The target is the translation elongation factor EFTu/EF1A C-terminal domain-containing protein from Bacteroidota.

Target sequence: MNSDFLIVKAKFTLYPTDEGGRKTPIVSGYRPDHVFEYKENSDDLIMAYVGDVNFEGQESLSPGESVMATIRFLRHGDIERFMQIGRVWWIHEARNRIGEAEIITI

Starting minibinder sequence: SHTYSANDYIVRLAAFEKEGDLWKLTELELEEVNGEKVEIDVEVEQDGDRVTLILTFDDGSTITVHGVVMYDEESNEYVLEQASVIYENAQ

Every structure and outcome here is a computed prediction, and none comes from an assay.

## Variant 1: Y4L+Q82M+I86V

On the binder's sixth strand, Q82 rests against target V50, and I86 against target L45 and M47. Binder loop residue Y4 has no lasting contact. Carrying Y4L+Q82M+I86V, the binder forms a predicted interaction with the target that matches that of the starting design, which stays the best design so far.

M82 and V86 meet the same partners, L4 stays uninvolved, and binder R12 gains a hydrogen bond to the backbone of target R31. Both strand positions seem to accept other side chains that offer nonpolar surface.

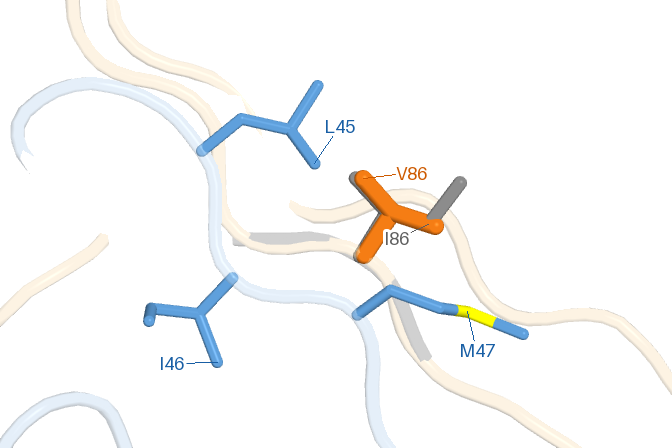
I86V beside target L45, I46 and M47, with the old side chain gray, the new one orange and target residues blue. Dashes in these pictures mark polar contacts in a single prediction; only those that persist from model to model count as bonds in the text.

## Variant 2: S84M

Binder S84, on the sixth strand, touches target Y49 and hydrogen-bonds to target H76. Once S84M is made, the modelled interaction is preserved as in the starting design, and the mutation is not kept.

Methionine gives up the hydrogen bond and lies across target M47, Y49 and H76. Broader nonpolar contact may roughly repay the lost bond.

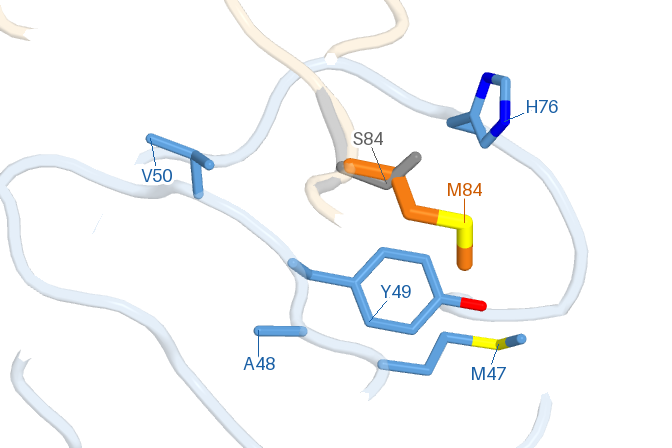
S84M with target M47, A48, Y49, V50 and H76.

## Variant 3: D8T+H66F+S84M

Binder H66, on the fifth strand, leans on target H76, which S84 also reaches along with target Y49. Binder loop residue D8 has no regular partner. All told, the D8T+H66F+S84M variant is predicted to bind the target more strongly, and it becomes the best design so far.

F66 and M84 both meet target H76, M84 also covers target M47 and Y49, and binder M70 gains contact with target L74. T8 remains unengaged. A more hydrophobic surround for H76 is a plausible explanation, but S84M alone is neutral and the other mutations are not isolated, so none can take sole credit.

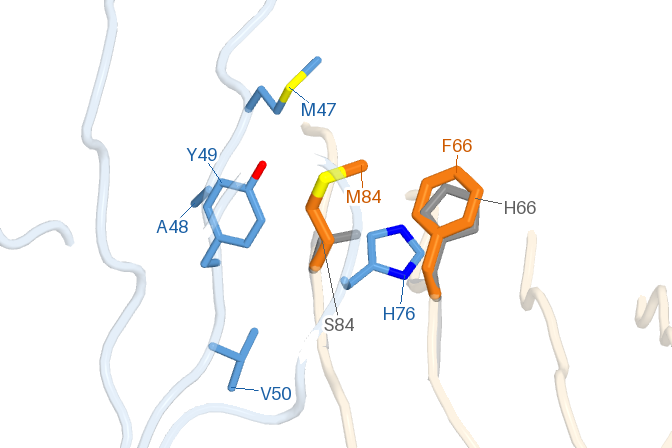
S84M and H66F with target M47, A48, Y49, V50 and H76.

## Variant 4: I10V

Binder I10, on the first strand, sits against target E93. Carrying I10V, the binder forms a computed interaction that matches that of the best design so far, so I10 stays.

Valine retains target E93 and also meets A94. The extra carbon of isoleucine appears dispensable here.

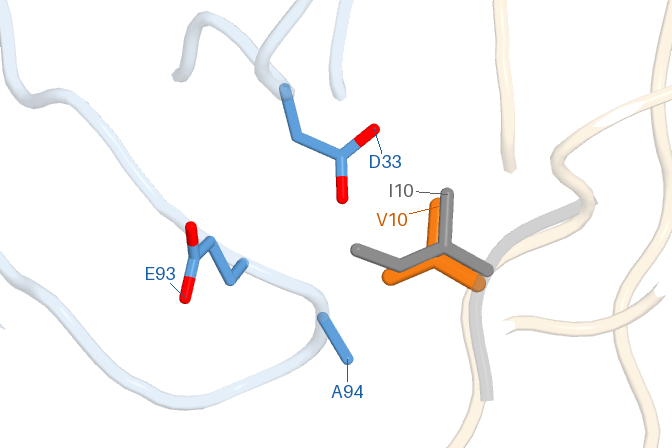
I10V with target D33, E93 and A94.

## Variant 5: I10V+V33T+V85I

Binder I10 touches target E93, and V33, in a binder loop, grazes target N96. On the sixth strand, V85 pairs its backbone with target A48 and contacts both A48 and V50. Once I10V+V33T+V85I is made, the predicted interaction is preserved as in the best design so far, and the mutations are set aside.

I85 keeps the backbone bond and target V50 but no longer nestles against A48. V10 only brushes target A94, and T33 has no lasting contact. Binder N7 loses a hydrogen bond to target R95, and binder M70 leaves target L74, suggesting that these contacts are not essential.

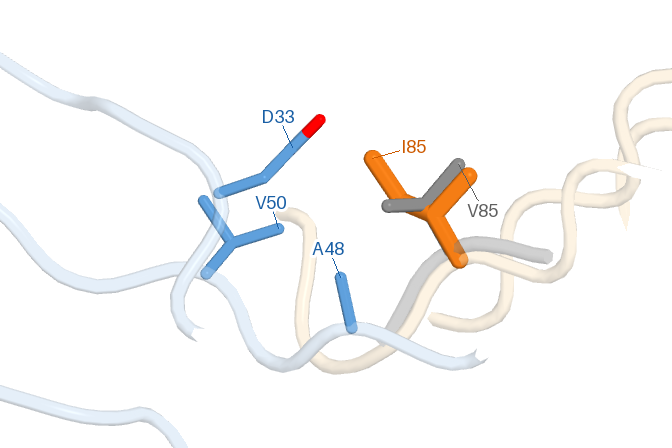
V85I with target D33, A48 and V50.

## Variant 6: Q82R+A83I+Y87D

All three positions lie on the binder's sixth strand. Q82 touches target V50, while A83 pairs with the V50 backbone and sits against target L74 and H76. Y87 contacts target D33, I46 and A94, hydrogen-bonding to D33 and pairing with the I46 backbone. All told, the Q82R+A83I+Y87D variant is expected to bind the target more weakly, and it is dropped.

The backbone pairing survives. R82 forms a salt bridge with target D33 and a backbone hydrogen bond with target R31, but also comes close to that arginine's positive charge. D87 trades the tyrosine's side-chain contacts for a salt bridge with target R95. Binder N7 loses R95, and binder V68 loses target L74. Repulsion, the missing ring or crowding by I83 could each outweigh the new salt bridges.

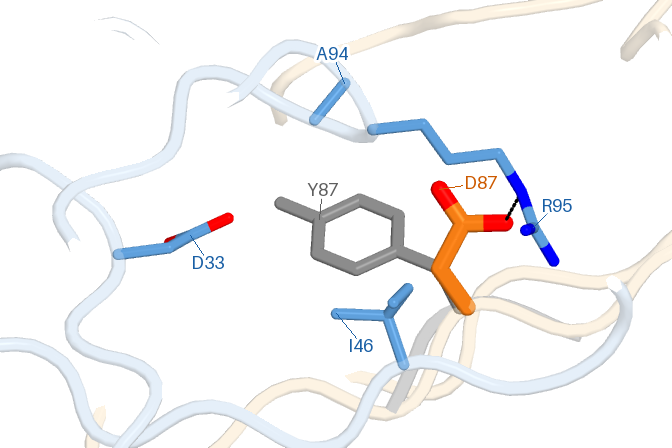
Y87D with target D33, I46, A94 and R95.

## Variant 7: E88S

Binder E88, at the end of the sixth strand, lies against target L45. Carrying E88S, the binder forms a modelled interaction on a par with that of the best design so far, which is unchanged.

Serine only skims target D44, L45 and R95, so the longer side chain's contact with L45 probably contributes little.

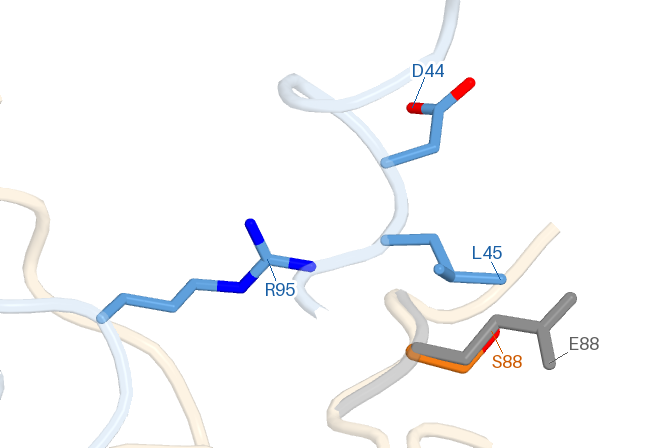
E88S with target D44, L45 and R95.

## Variant 8: Y87N

Binder Y87 hydrogen-bonds to target D33 and fits against D33, I46 and A94. Once Y87N is made, the computed interaction is preserved, and the best design so far keeps its tyrosine.

Asparagine retains the backbone pairing with target I46 and the contact with A94, but loses D33. Binder V85 also eases away from target A48. The ring and its hydrogen bond appear replaceable, at least by this neutral residue.

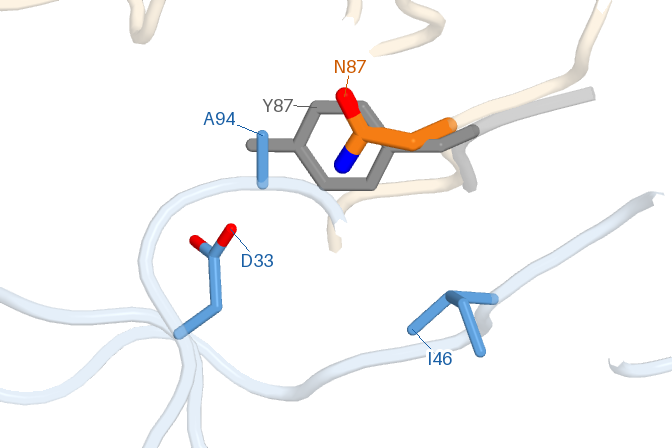
Y87N with target D33, I46 and A94.

## Variant 9: I86V+Y87E+E88L

Along the binder's sixth strand, I86 touches target L45 and M47, Y87 meets target D33, I46 and A94, and E88 touches target L45. All told, the I86V+Y87E+E88L variant is predicted to bind more weakly and is discarded.

V86 holds only target M47, while L88 keeps L45. E87 retains its backbone bond but brings a negative charge close to target D33. Binder V85 loses its snug contact with target A48 and V50, and binder M70 loses target L74. Repulsion is a likely contributor, since neutral asparagine at 87 is tolerated and both variants with an acid there fare worse. Neither acid is tested alone, however.

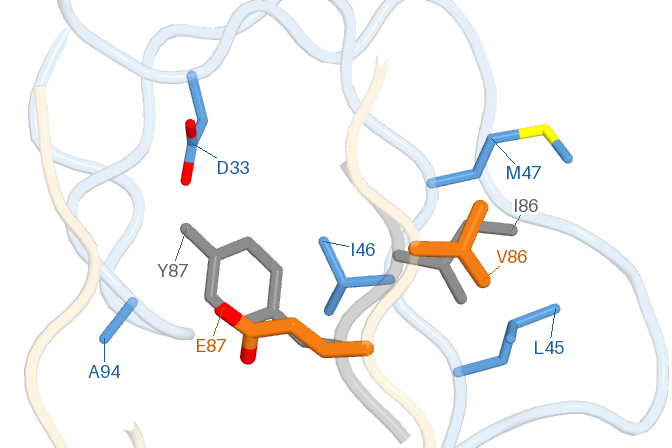
Y87E and I86V with target D33, L45, I46, M47 and A94.

## Variant 10: A83N

Binder A83 pairs with the backbone of target V50 and faces target L74 and H76. Carrying A83N, the binder forms a predicted interaction that matches that of the best design so far, and alanine is retained.

N83 keeps those contacts, but binder F66 and M84 lose target H76, and binder M70 loses target L74. The larger residue may supply some contact of its own while displacing its neighbours. This also cautions against treating the H76 contacts of F66 and M84 as indispensable.

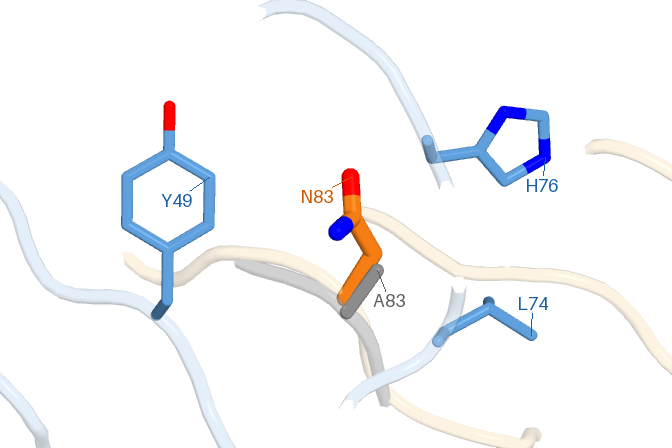
A83N with target Y49, L74 and H76.

## Variant 11: M70F

Binder M70, on the fifth strand, lies against target F5 and L74. Once M70F is made, the modelled interaction is preserved as in the best design so far, and M70 stays.

Phenylalanine contacts target M1 instead, apparently exchanging one hydrophobic resting place for another of similar value.

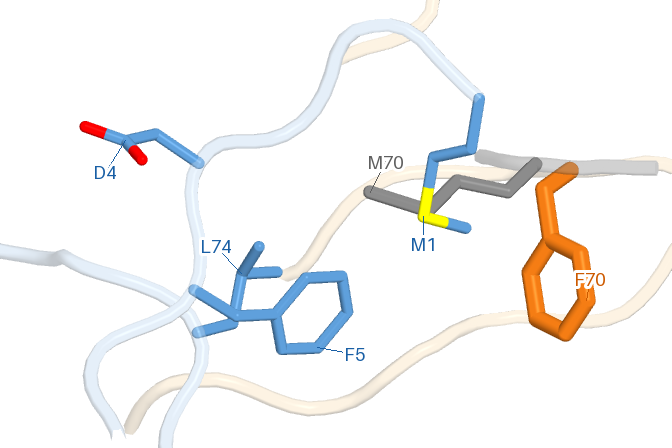
M70F with target M1, D4, F5 and L74.

## Variant 12: E81K

Binder E81, on the sixth strand, touches target F5 and L74 and forms a salt bridge with target R72, close to the like charge of target D52. All told, the E81K variant is expected to bind the target no differently and is not adopted.

Lysine merely grazes target L74. Binder N7 loses its hydrogen bond to target R95, and binder V85 sits less closely against target A48. Attraction to R72 and repulsion from D52 may largely cancel for glutamate, leaving little to lose.

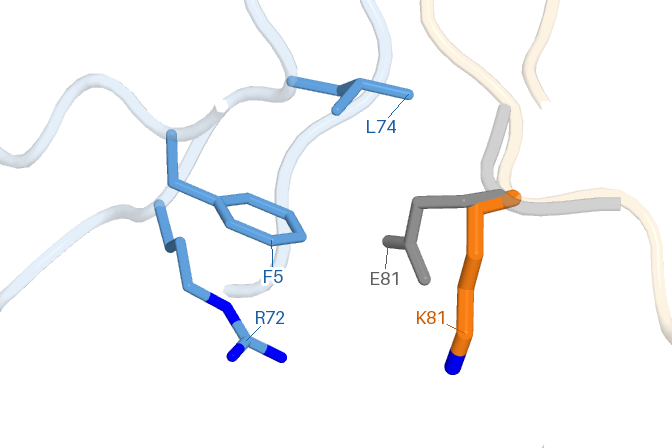
E81K with target F5, R72 and L74.

## Variant 13: E88Q

Binder E88 rests on target L45, and glutamine offers a similar shape without the charge. Carrying E88Q, the binder forms a computed interaction that matches that of the best design so far, so E88 remains.

Q88 keeps the L45 contact. Together with E88S, this suggests that the negative charge is unnecessary here.

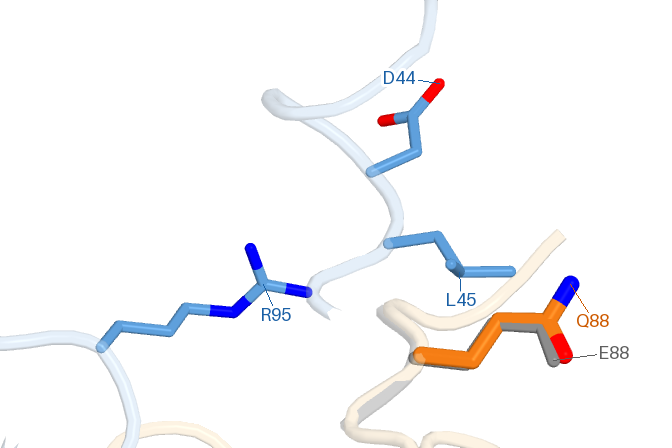
E88Q with target D44, L45 and R95.

## Variant 14: H2P

H2 lies in the binder's N-terminal loop and has no lasting contact with the target. Once H2P is made, the predicted interaction is strengthened, and this variant becomes the best design so far.

Proline has no regular partner on the target either, so the contacts do not explain the gain. It may restrict the flexible terminus, but that is conjecture.

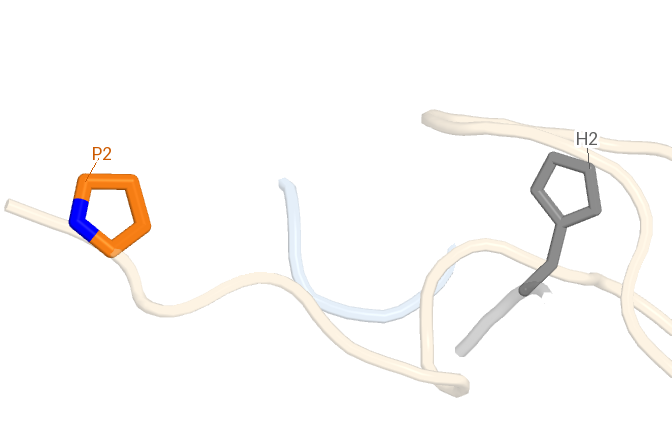
H2P, with the old binder laid onto the new pose and no target residue close enough to draw.

## Variant 15: Y4S

Binder Y4, in the same loop, also lacks a consistent target contact. All told, the Y4S variant is predicted to bind no differently from the best design so far, and it is not carried forward.

Serine is equally unengaged, which fits a position where side-chain size matters little to the interface.

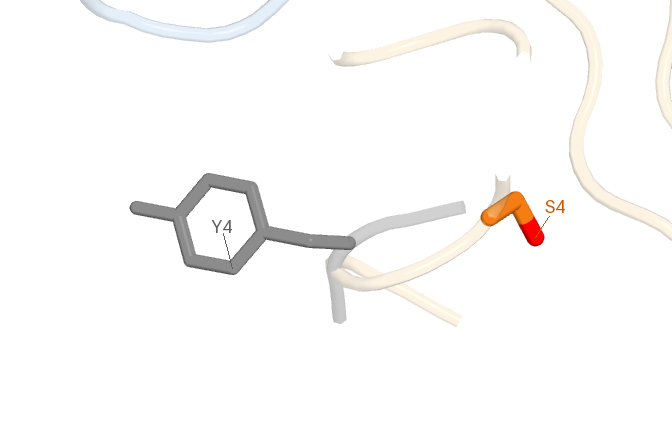
Y4S, with the old binder laid onto the new pose and no target residue near enough to show.

## Variant 16: R50Y+F66D+Y87N

Binder R50, on the fourth strand, brushes target R75 and H76. Binder F66 rests against target H76, and Y87 against target D33, I46 and A94. Carrying R50Y+F66D+Y87N, the binder forms a modelled interaction that is weaker than that of the best design so far, and the mutations are dropped.

Y50 makes no lasting contact, and D66 scarcely reaches target H76. N87 keeps its backbone bond and target A94, while binder V85 again loosens from target A48. Because Y87N alone is neutral in variant 8, suspicion falls on the other mutations. Replacing the ring at 66 with a short, charged group is a plausible cause, though its effect cannot be separated from that of R50Y.

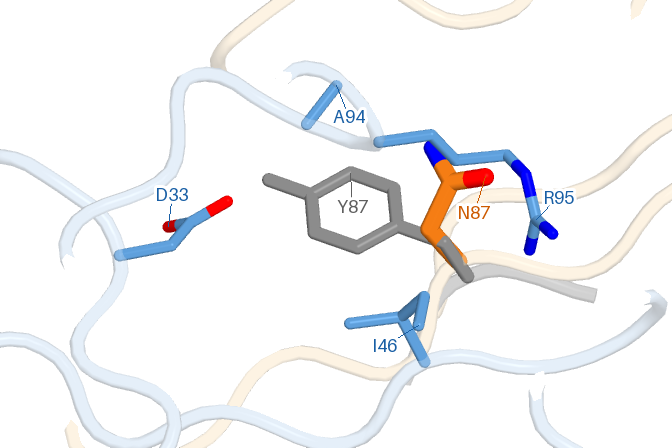
Y87N with target D33, I46, A94 and R95.

## Variant 17: Y4L+R12I+I86M

Binder R12, on the first strand, makes a backbone hydrogen bond with target R31. Binder I86 contacts target L45 and M47, and Y4 has no regular partner. Once Y4L+R12I+I86M is made, the computed interaction is undermined, and the variant is not kept.

I12 loses the target, M86 keeps both partners, and L4 remains unengaged. Binder I10 gains contact with target A94, and binder Y87 gains a backbone hydrogen bond to target R95. Since position 4 tolerates change in other variants, the loss of arginine at 12 or of a strand-favoring branched residue at 86 seems the likelier cause.

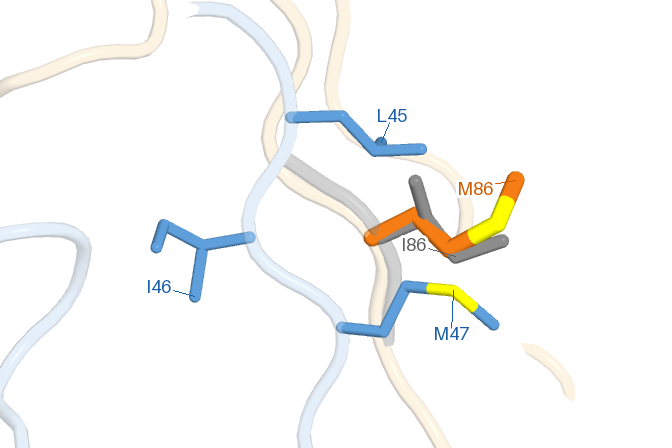
I86M with target L45, I46 and M47.

## The resulting design and what the target wants

The best design overall is variant 14, which carries H2P+D8T+H66F+S84M. It is predicted to bind more strongly than the starting design, and its interface is modelled with confidence.

Final sequence: SPTYSANTYIVRLAAFEKEGDLWKLTELELEEVNGEKVEIDVEVEQDGDRVTLILTFDDGSTITVFGVVMYDEESNEYVLEQAMVIYENAQ

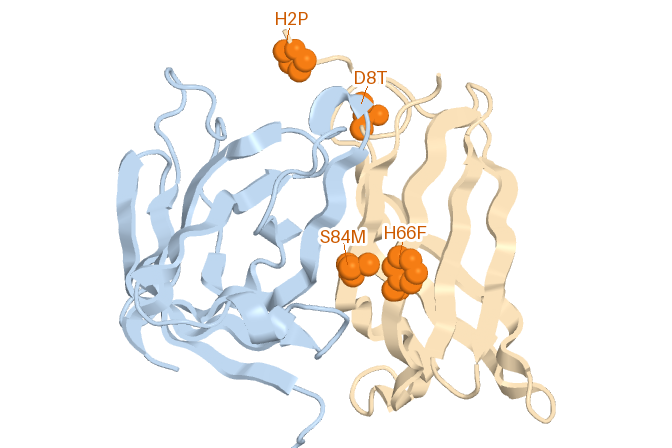
The whole final complex, with the target pale blue, the binder pale orange and the side chains that differ from the start as orange spheres.

The predictions favor a binder that lays a strand alongside the target's own. Binder A83, V85, Y87 and N89 make backbone hydrogen bonds with target V50, A48, I46 and D44, respectively. Nonpolar side chains accompany this pairing, with binder V85 against target A48 and V50, and I86 against target L45 and M47.

Around target M47, Y49 and H76, the favored arrangement has an aromatic residue at binder position 66 and methionine at 84, although their benefit appears only together and alongside T8. Binder V68 and M70 extend the hydrophobic cover to target L74 and F5. Proline is favored at binder position 2 for reasons the contacts do not reveal, and R12 is prudent to keep. The substitutions tried at binder positions 10, 70 and 81, and the single mutations at 88, make little predicted difference.

Binder position 87 fares best with an uncharged residue, either tyrosine or asparagine. The predictions argue against acids at 66 or 87, and against combining arginine at 82 with a bulky residue at 83, though these warnings all rest on variants with several mutations. Overall, they favor keeping the paired strand and its nonpolar cover over adding salt bridges.